The target was a bacterial pteridine reductase.

Target sequence: MTKVVLVTGGAKRIGKSICKKFHENEFSIVCHYNSSEDEAIKLKESLNSIRKDSVEVVQFDLNDINKYGSFCESVIEKFGRIDVLINNASSFYSTPILESRQDAWDDLINSNVKGPHEIIKNLKKNLKENLGVIINLSDAMIIRGMKDYSIYSIAKGGLETLTKSLAKELAPEIRVNAVAPGAILLPTDGSSNEEKLISTIPLGRIGNEEDISSAVFHLYKNEYITGQILRVDGGRSLN

Starting minibinder sequence: MSEEARAEIERLDSELAEAQAELLMLKIDGPLGDNPRPEDQNRERMAEVREEIRRLSARLAEVEREAAEEDAAEQ

All structures and binding outcomes described here were predicted by computer, and none was measured in an experiment.

The first mutant carried the swap G33D, and predicted binding stayed about the same. The glycine, in the binder's loop, had no steady contact with the target, and aspartate only grazed target N34, S35 and S36. Such light contact apparently added little, and the starting design was retained.

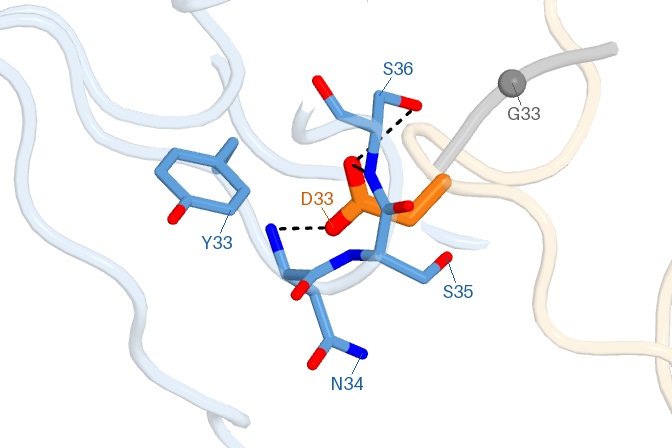
G33D near target Y33, N34, S35 and S36, with the old residue in gray, the new one in orange and target residues in blue. Each close-up shows one of several predicted models, with close polar atoms joined by dashes; the text counts only contacts that most of the models share.

With E22P, in the binder's first helix, predicted affinity fell sharply. The glutamate had rested against target Y149 and hydrogen-bonded to it, whereas the proline mutant could not be placed reliably on the target. Proline cannot supply that bond and also interrupts a helix's backbone hydrogen bonding, so either effect may have contributed.

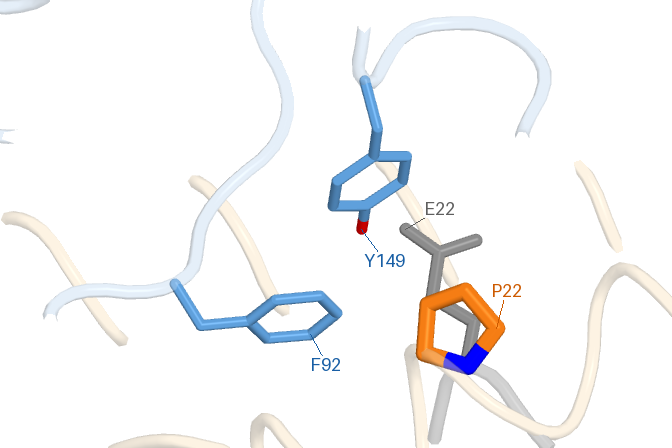
E22P with target F92 and Y149.

A21S left the modelled interaction essentially unchanged. Serine preserved the alanine's contact with target L197 and added a hydrogen bond to target R236, while binder L24, further along the first helix, gained contacts with target A183 and L185. A new hydrogen bond often just replaces one made to water, which may explain the lack of benefit. The swap was not kept.

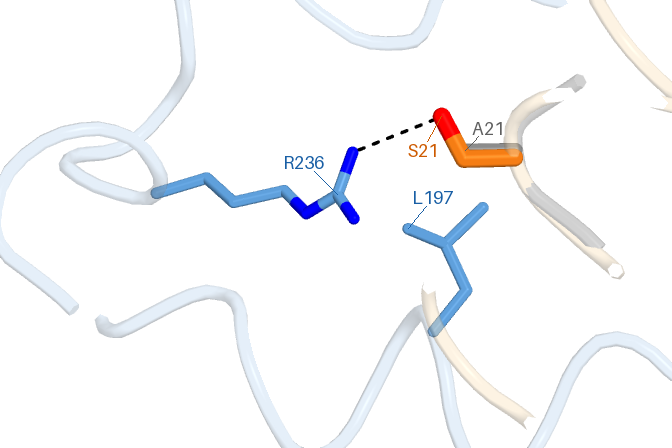
A21S beside target L197 and R236.

The combination D13L/L24F/L26E/D29N made predicted binding far weaker. On the first helix, binder D13 had formed a salt bridge with target K196, L24 had touched target E194 and I206, and L26 and D29 had both lain against target F92. The mutant had no dependable binding arrangement. Losing the salt bridge or putting a charge in place of leucine beside an aromatic ring could have been costly, but no single swap could be blamed.

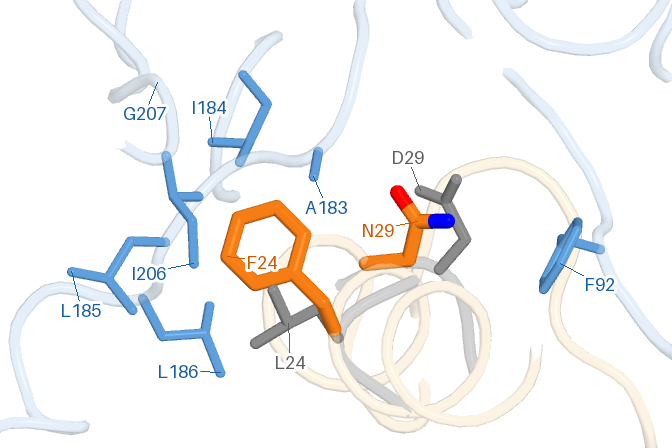
L24F and D29N laid onto the earlier design's pose, with target F92, A183 to L186, I206 and G207.

Predicted affinity held steady with D29Y. Tyrosine leaned on target F92, as aspartate had, while binder D34 lost a hydrogen bond to target S35. An aromatic ring is a reasonable partner for phenylalanine, but it brought no clear advantage in this background, and the starting design remained the best design so far.

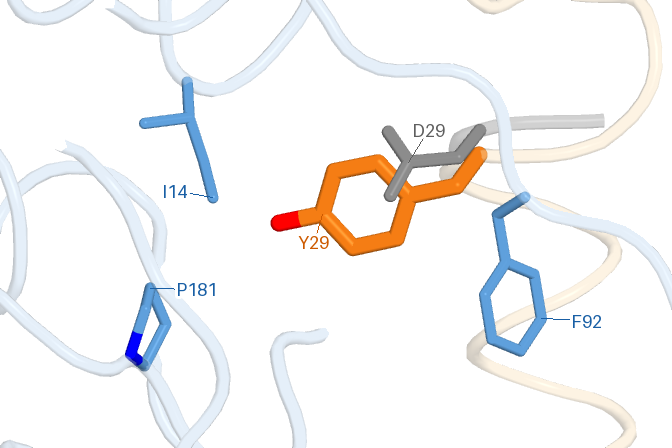
D29Y among target I14, F92 and P181.

The modelled interaction became much weaker with A17W. The small alanine on the first helix had sat against target K196, and with tryptophan no trustworthy placement emerged. The likely reason was crowding: where a helix lies close enough for a methyl group to touch the target, a double ring may have nowhere to go.

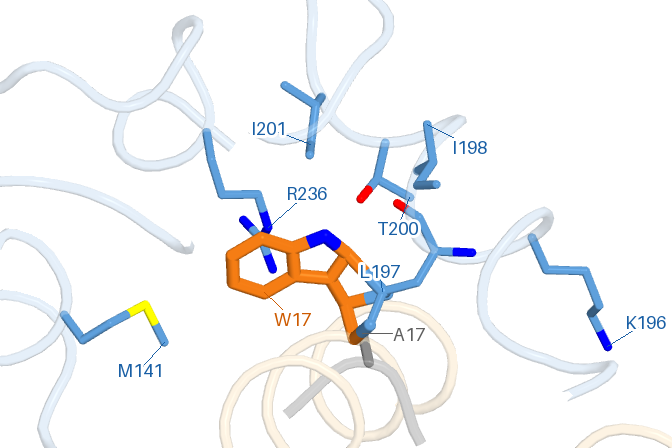
A17W with target residues including M141, K196, L197, T200 and R236.

A21Y/L24S/D29R/N35H produced no appreciable change in predicted binding. Binder Y21 reached beyond target L197 to M141, A183 and R236, and hydrogen-bonded to target D139. S24 traded the leucine's contacts for a bond to the backbone of target I184, and H35 bonded to target S91, which asparagine had only brushed. R29 stayed against target F92 and bonded to the backbone of target S138, but brought its positive charge near target K156. With binder D34 also losing its bonds to target S35, gains and costs may have cancelled. The set was not carried forward.

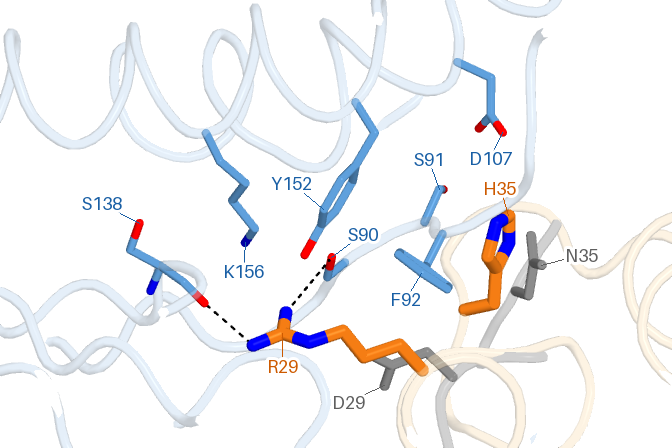
N35H and D29R with target residues including S91, F92, S138 and K156.

Predicted affinity rose with the loop swap L32G, making this mutant the best design so far. Leucine had made no lasting target contact, and glycine only skimmed target G9, N88 and S90, while binder D34 lost hydrogen bonds to target S35. These contacts did not explain the gain. Possibly glycine's small size and backbone freedom let the loop settle more comfortably.

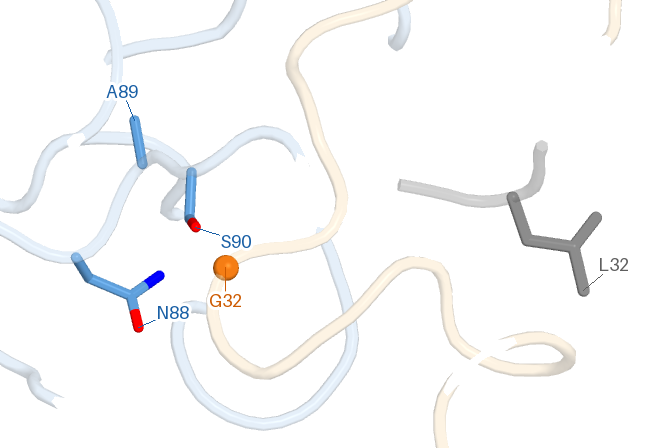
L32G near target N88, A89 and S90, with the old binder laid onto the new pose.

Added on top of L32G, A21Q/D29Y/G33S/P38N strengthened the modelled interaction, and all four swaps were kept. Binder Q21 retained contact with target L197, extended to M141 and A183, and hydrogen-bonded to R236. Y29 gave up the salt bridge that aspartate made with target R13 in this background and lay against target S90 and F92. In the loop, S33 touched the target only lightly, as glycine had, while N38 met target Y93 where proline had had no steady partner. The backbone of binder G32 also gained a bond to target K12. D29Y had been neutral in the starting design, and the credit here could not be assigned to any one swap.

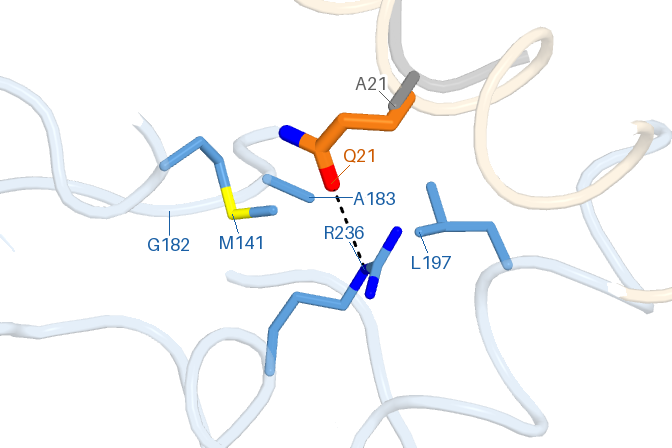
A21Q with target M141, G182, A183, L197 and R236.

P31V gave stronger predicted binding and joined the best design so far. Proline had only brushed target R13, whereas the valine's backbone hydrogen-bonded to it, as did the backbone of binder K27. Binder M25 also gained contact with target M146, and Y29 with target I14, although some other contacts lapsed. Since the new bonds involved the main chain, the benefit may have come more from releasing proline's constraint on the loop than from valine's side chain.

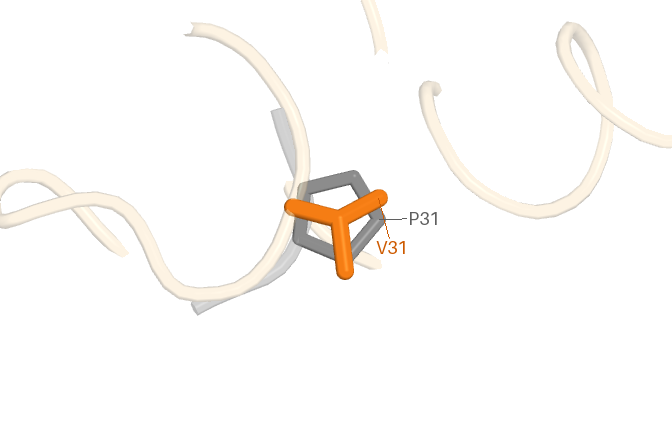
P31V, with no target residue close enough to be drawn.

The charge reversal E22R caused a large fall in predicted affinity. Arginine still lay against target Y149 but lacked the glutamate's hydrogen bond to it. Elsewhere, the salt bridge between binder E18 and target R236 disappeared, as did the backbone bond from binder K27 to target R13. Together with E22P, this suggested that touching Y149 was not enough and that the position needed glutamate's hydrogen bonding or negative charge.

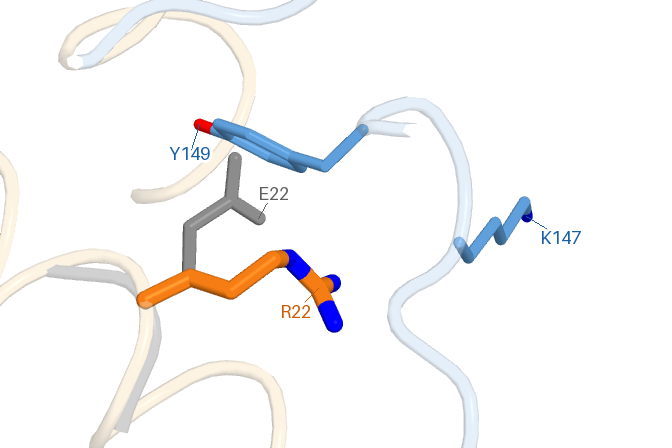
E22R beside target K147 and Y149.

The modelled interaction was about as strong with N38M as without it. In the best design so far, this loop asparagine both touched target Y93 and hydrogen-bonded to it. Methionine kept only the packing, and binder Q41 lost its contact with the same tyrosine. The bond thus seemed dispensable when a flexible nonpolar chain could lie along the ring, but asparagine stayed in the design.

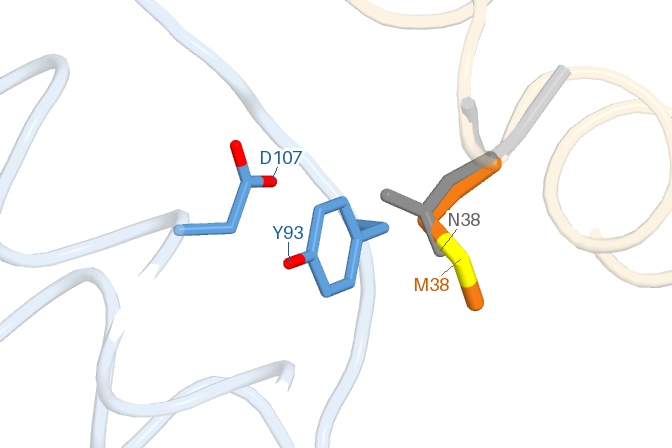
N38M with target Y93 and D107.

At the same position, N38V weakened predicted binding. Like methionine, valine touched target Y93 without a hydrogen bond, so that loss alone was an unlikely cause. This time the backbones of binder K27 and V31 also lost their bonds to target R13, and binder D34 exchanged its main-chain pairing with target S35 for a different hydrogen bond. Valine branches right beside the backbone, which may have distorted the loop.

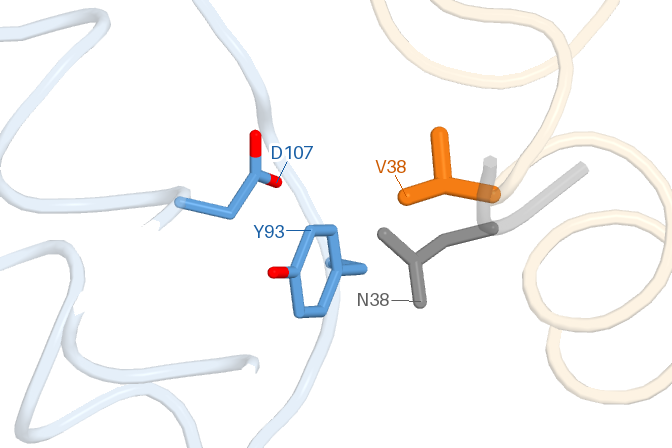
N38V next to target Y93 and D107.

Predicted affinity dropped steeply with R45Q, in the binder's second helix. Arginine had lain against target D148 and formed a salt bridge with it. Glutamine instead contacted target Y93 and S94 and hydrogen-bonded to the latter, while the backbones of binder V31 and G32 lost their bonds to target R13 and K12. The neutral hydrogen bonds appeared to be a poor substitute for a charge pair, which may also have helped hold the loop in position.

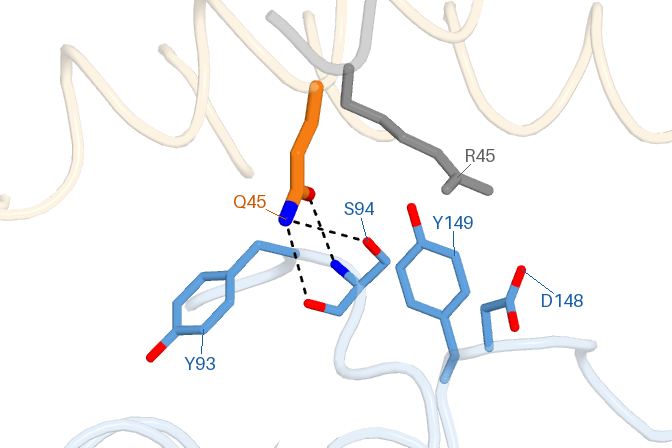
R45Q with target Y93, S94, D148 and Y149.

L24S made little difference to predicted binding and was not adopted. Leucine had rested on target I206, while serine made only glancing contact with target A183, I184 and E194. That a small polar residue could stand in for leucine suggested that this hydrophobic contact on the first helix contributed little.

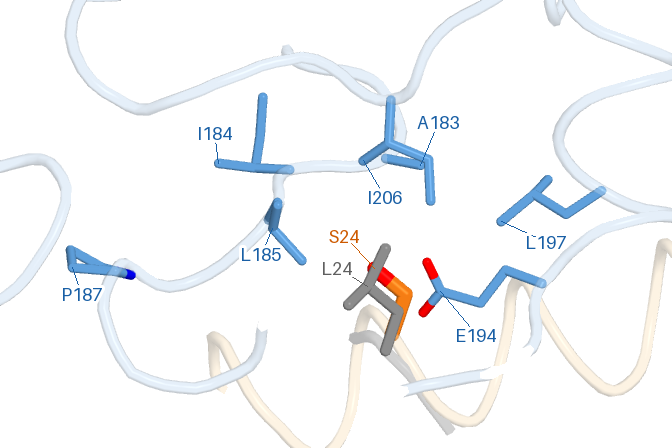
L24S among target residues including A183, I184, E194 and I206.

The modelled interaction got weaker with N38I. Isoleucine kept the contact with target Y93 but not the asparagine's hydrogen bond. Nearby, binder D34 lost its contact with target Y33 and its bond to the backbone of target S36, and replaced binder P36 against target S35. Isoleucine shares valine's branching at the beta carbon, and the tolerated methionine does not, which supported the inference that side-chain shape mattered more here than polarity.

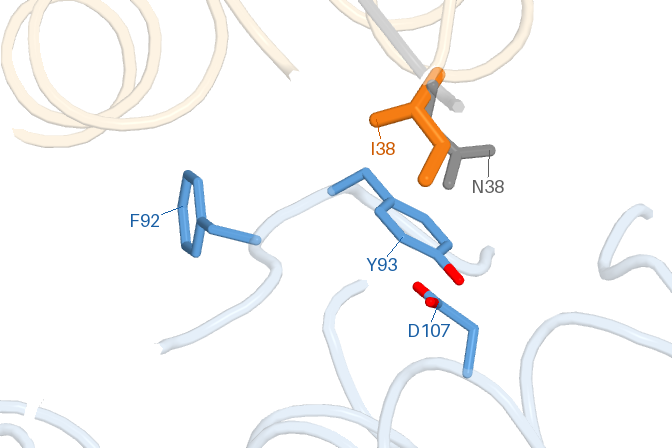
N38I near target F92, Y93 and D107.

For L16D/Q20H/K27F/N35T, predicted affinity fell. Binder D16 touched target K196, as leucine had. Q20 had hydrogen-bonded to the backbone of target N193, K196 and L197, but histidine kept only the bond to N193. F27 retained its backbone bond to target R13 and added packing against target R13, L186 and P187, while T35 lost the asparagine's bond to target S91. The lost hydrogen bonds may have outweighed the added nonpolar contact, though none of these swaps was tested alone.

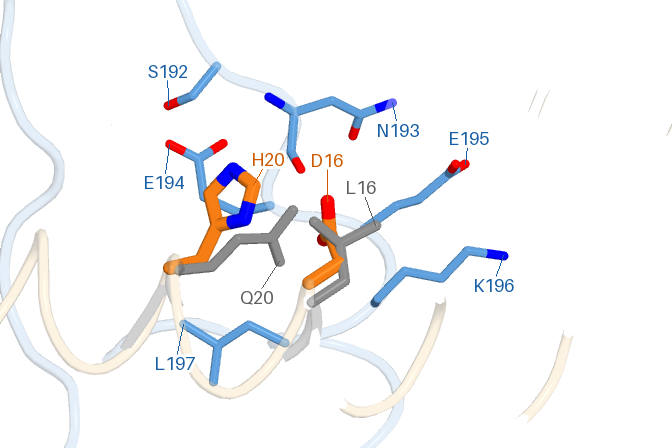
Q20H and L16D beside target S192 to L197.

Predicted binding grew stronger with M25H, and the swap was kept. Methionine, on the first helix, had lain against target F92 and M146. Histidine stayed on F92, exchanged M146 for target M141 and D139, and hydrogen-bonded to D139. Binder Q21 also gained contact with target A183, and binder N38 a bond to target R101. Histidine probably suited this mixed patch because its ring can lie against nonpolar side chains while donating a hydrogen bond to a carboxylate.

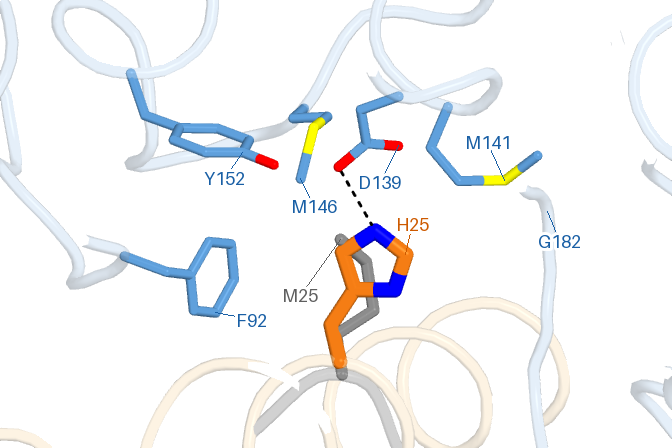
M25H with target F92, D139, M141, M146, Y152 and G182.

That mutant was the best design overall. It carried A21Q/M25H/D29Y/P31V/G33S/P38N together with L32G, its interface was modelled with confidence, and its predicted binding was far stronger than that of the starting design.

Final sequence: MSEEARAEIERLDSELAEAQQELLHLKIYGVGSDNPRNEDQNRERMAEVREEIRRLSARLAEVEREAAEEDAAEQ

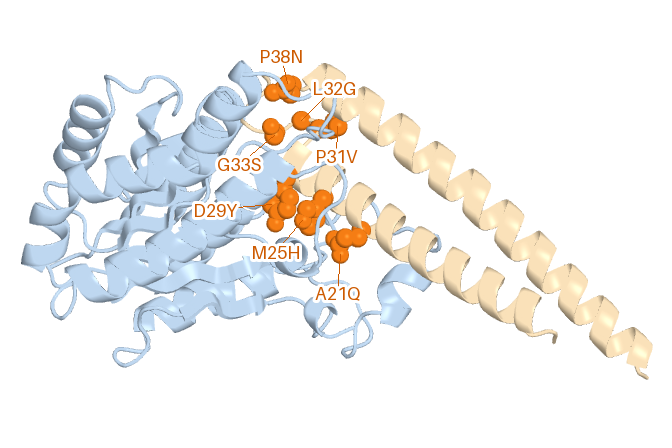
The whole final complex, with the target in pale blue, the binder in pale orange and the side chains that differ from the start as orange spheres.

Taken together, the predictions favored a binder that kept two charged anchors: glutamate at position 22, hydrogen-bonded to target Y149, and arginine at 45, paired with target D148. On the first helix they also favored a small residue at 17, against target K196, and histidine at 25, spanning target F92, M141 and D139. Binder Q20 bonded to the target backbone, D13 paired with target K196, Q21 filled the space by target M141, A183 and L197, and L26 and Y29 lay against target F92. These residues belonged to the favored interface, although no single swap established their individual value.

In the binder's loop, the predictions favored valine over proline at 31 and glycine at 32, with the backbone bonding to target R13 and K12. Position 38, against target Y93, accepted asparagine or methionine, while position 24 on the helix tolerated serine and position 33 aspartate. The changes to avoid, by these predictions, were proline or arginine at 22, a bulky ring at 17, beta-branched side chains at 38 and loss of the positive charge at 45.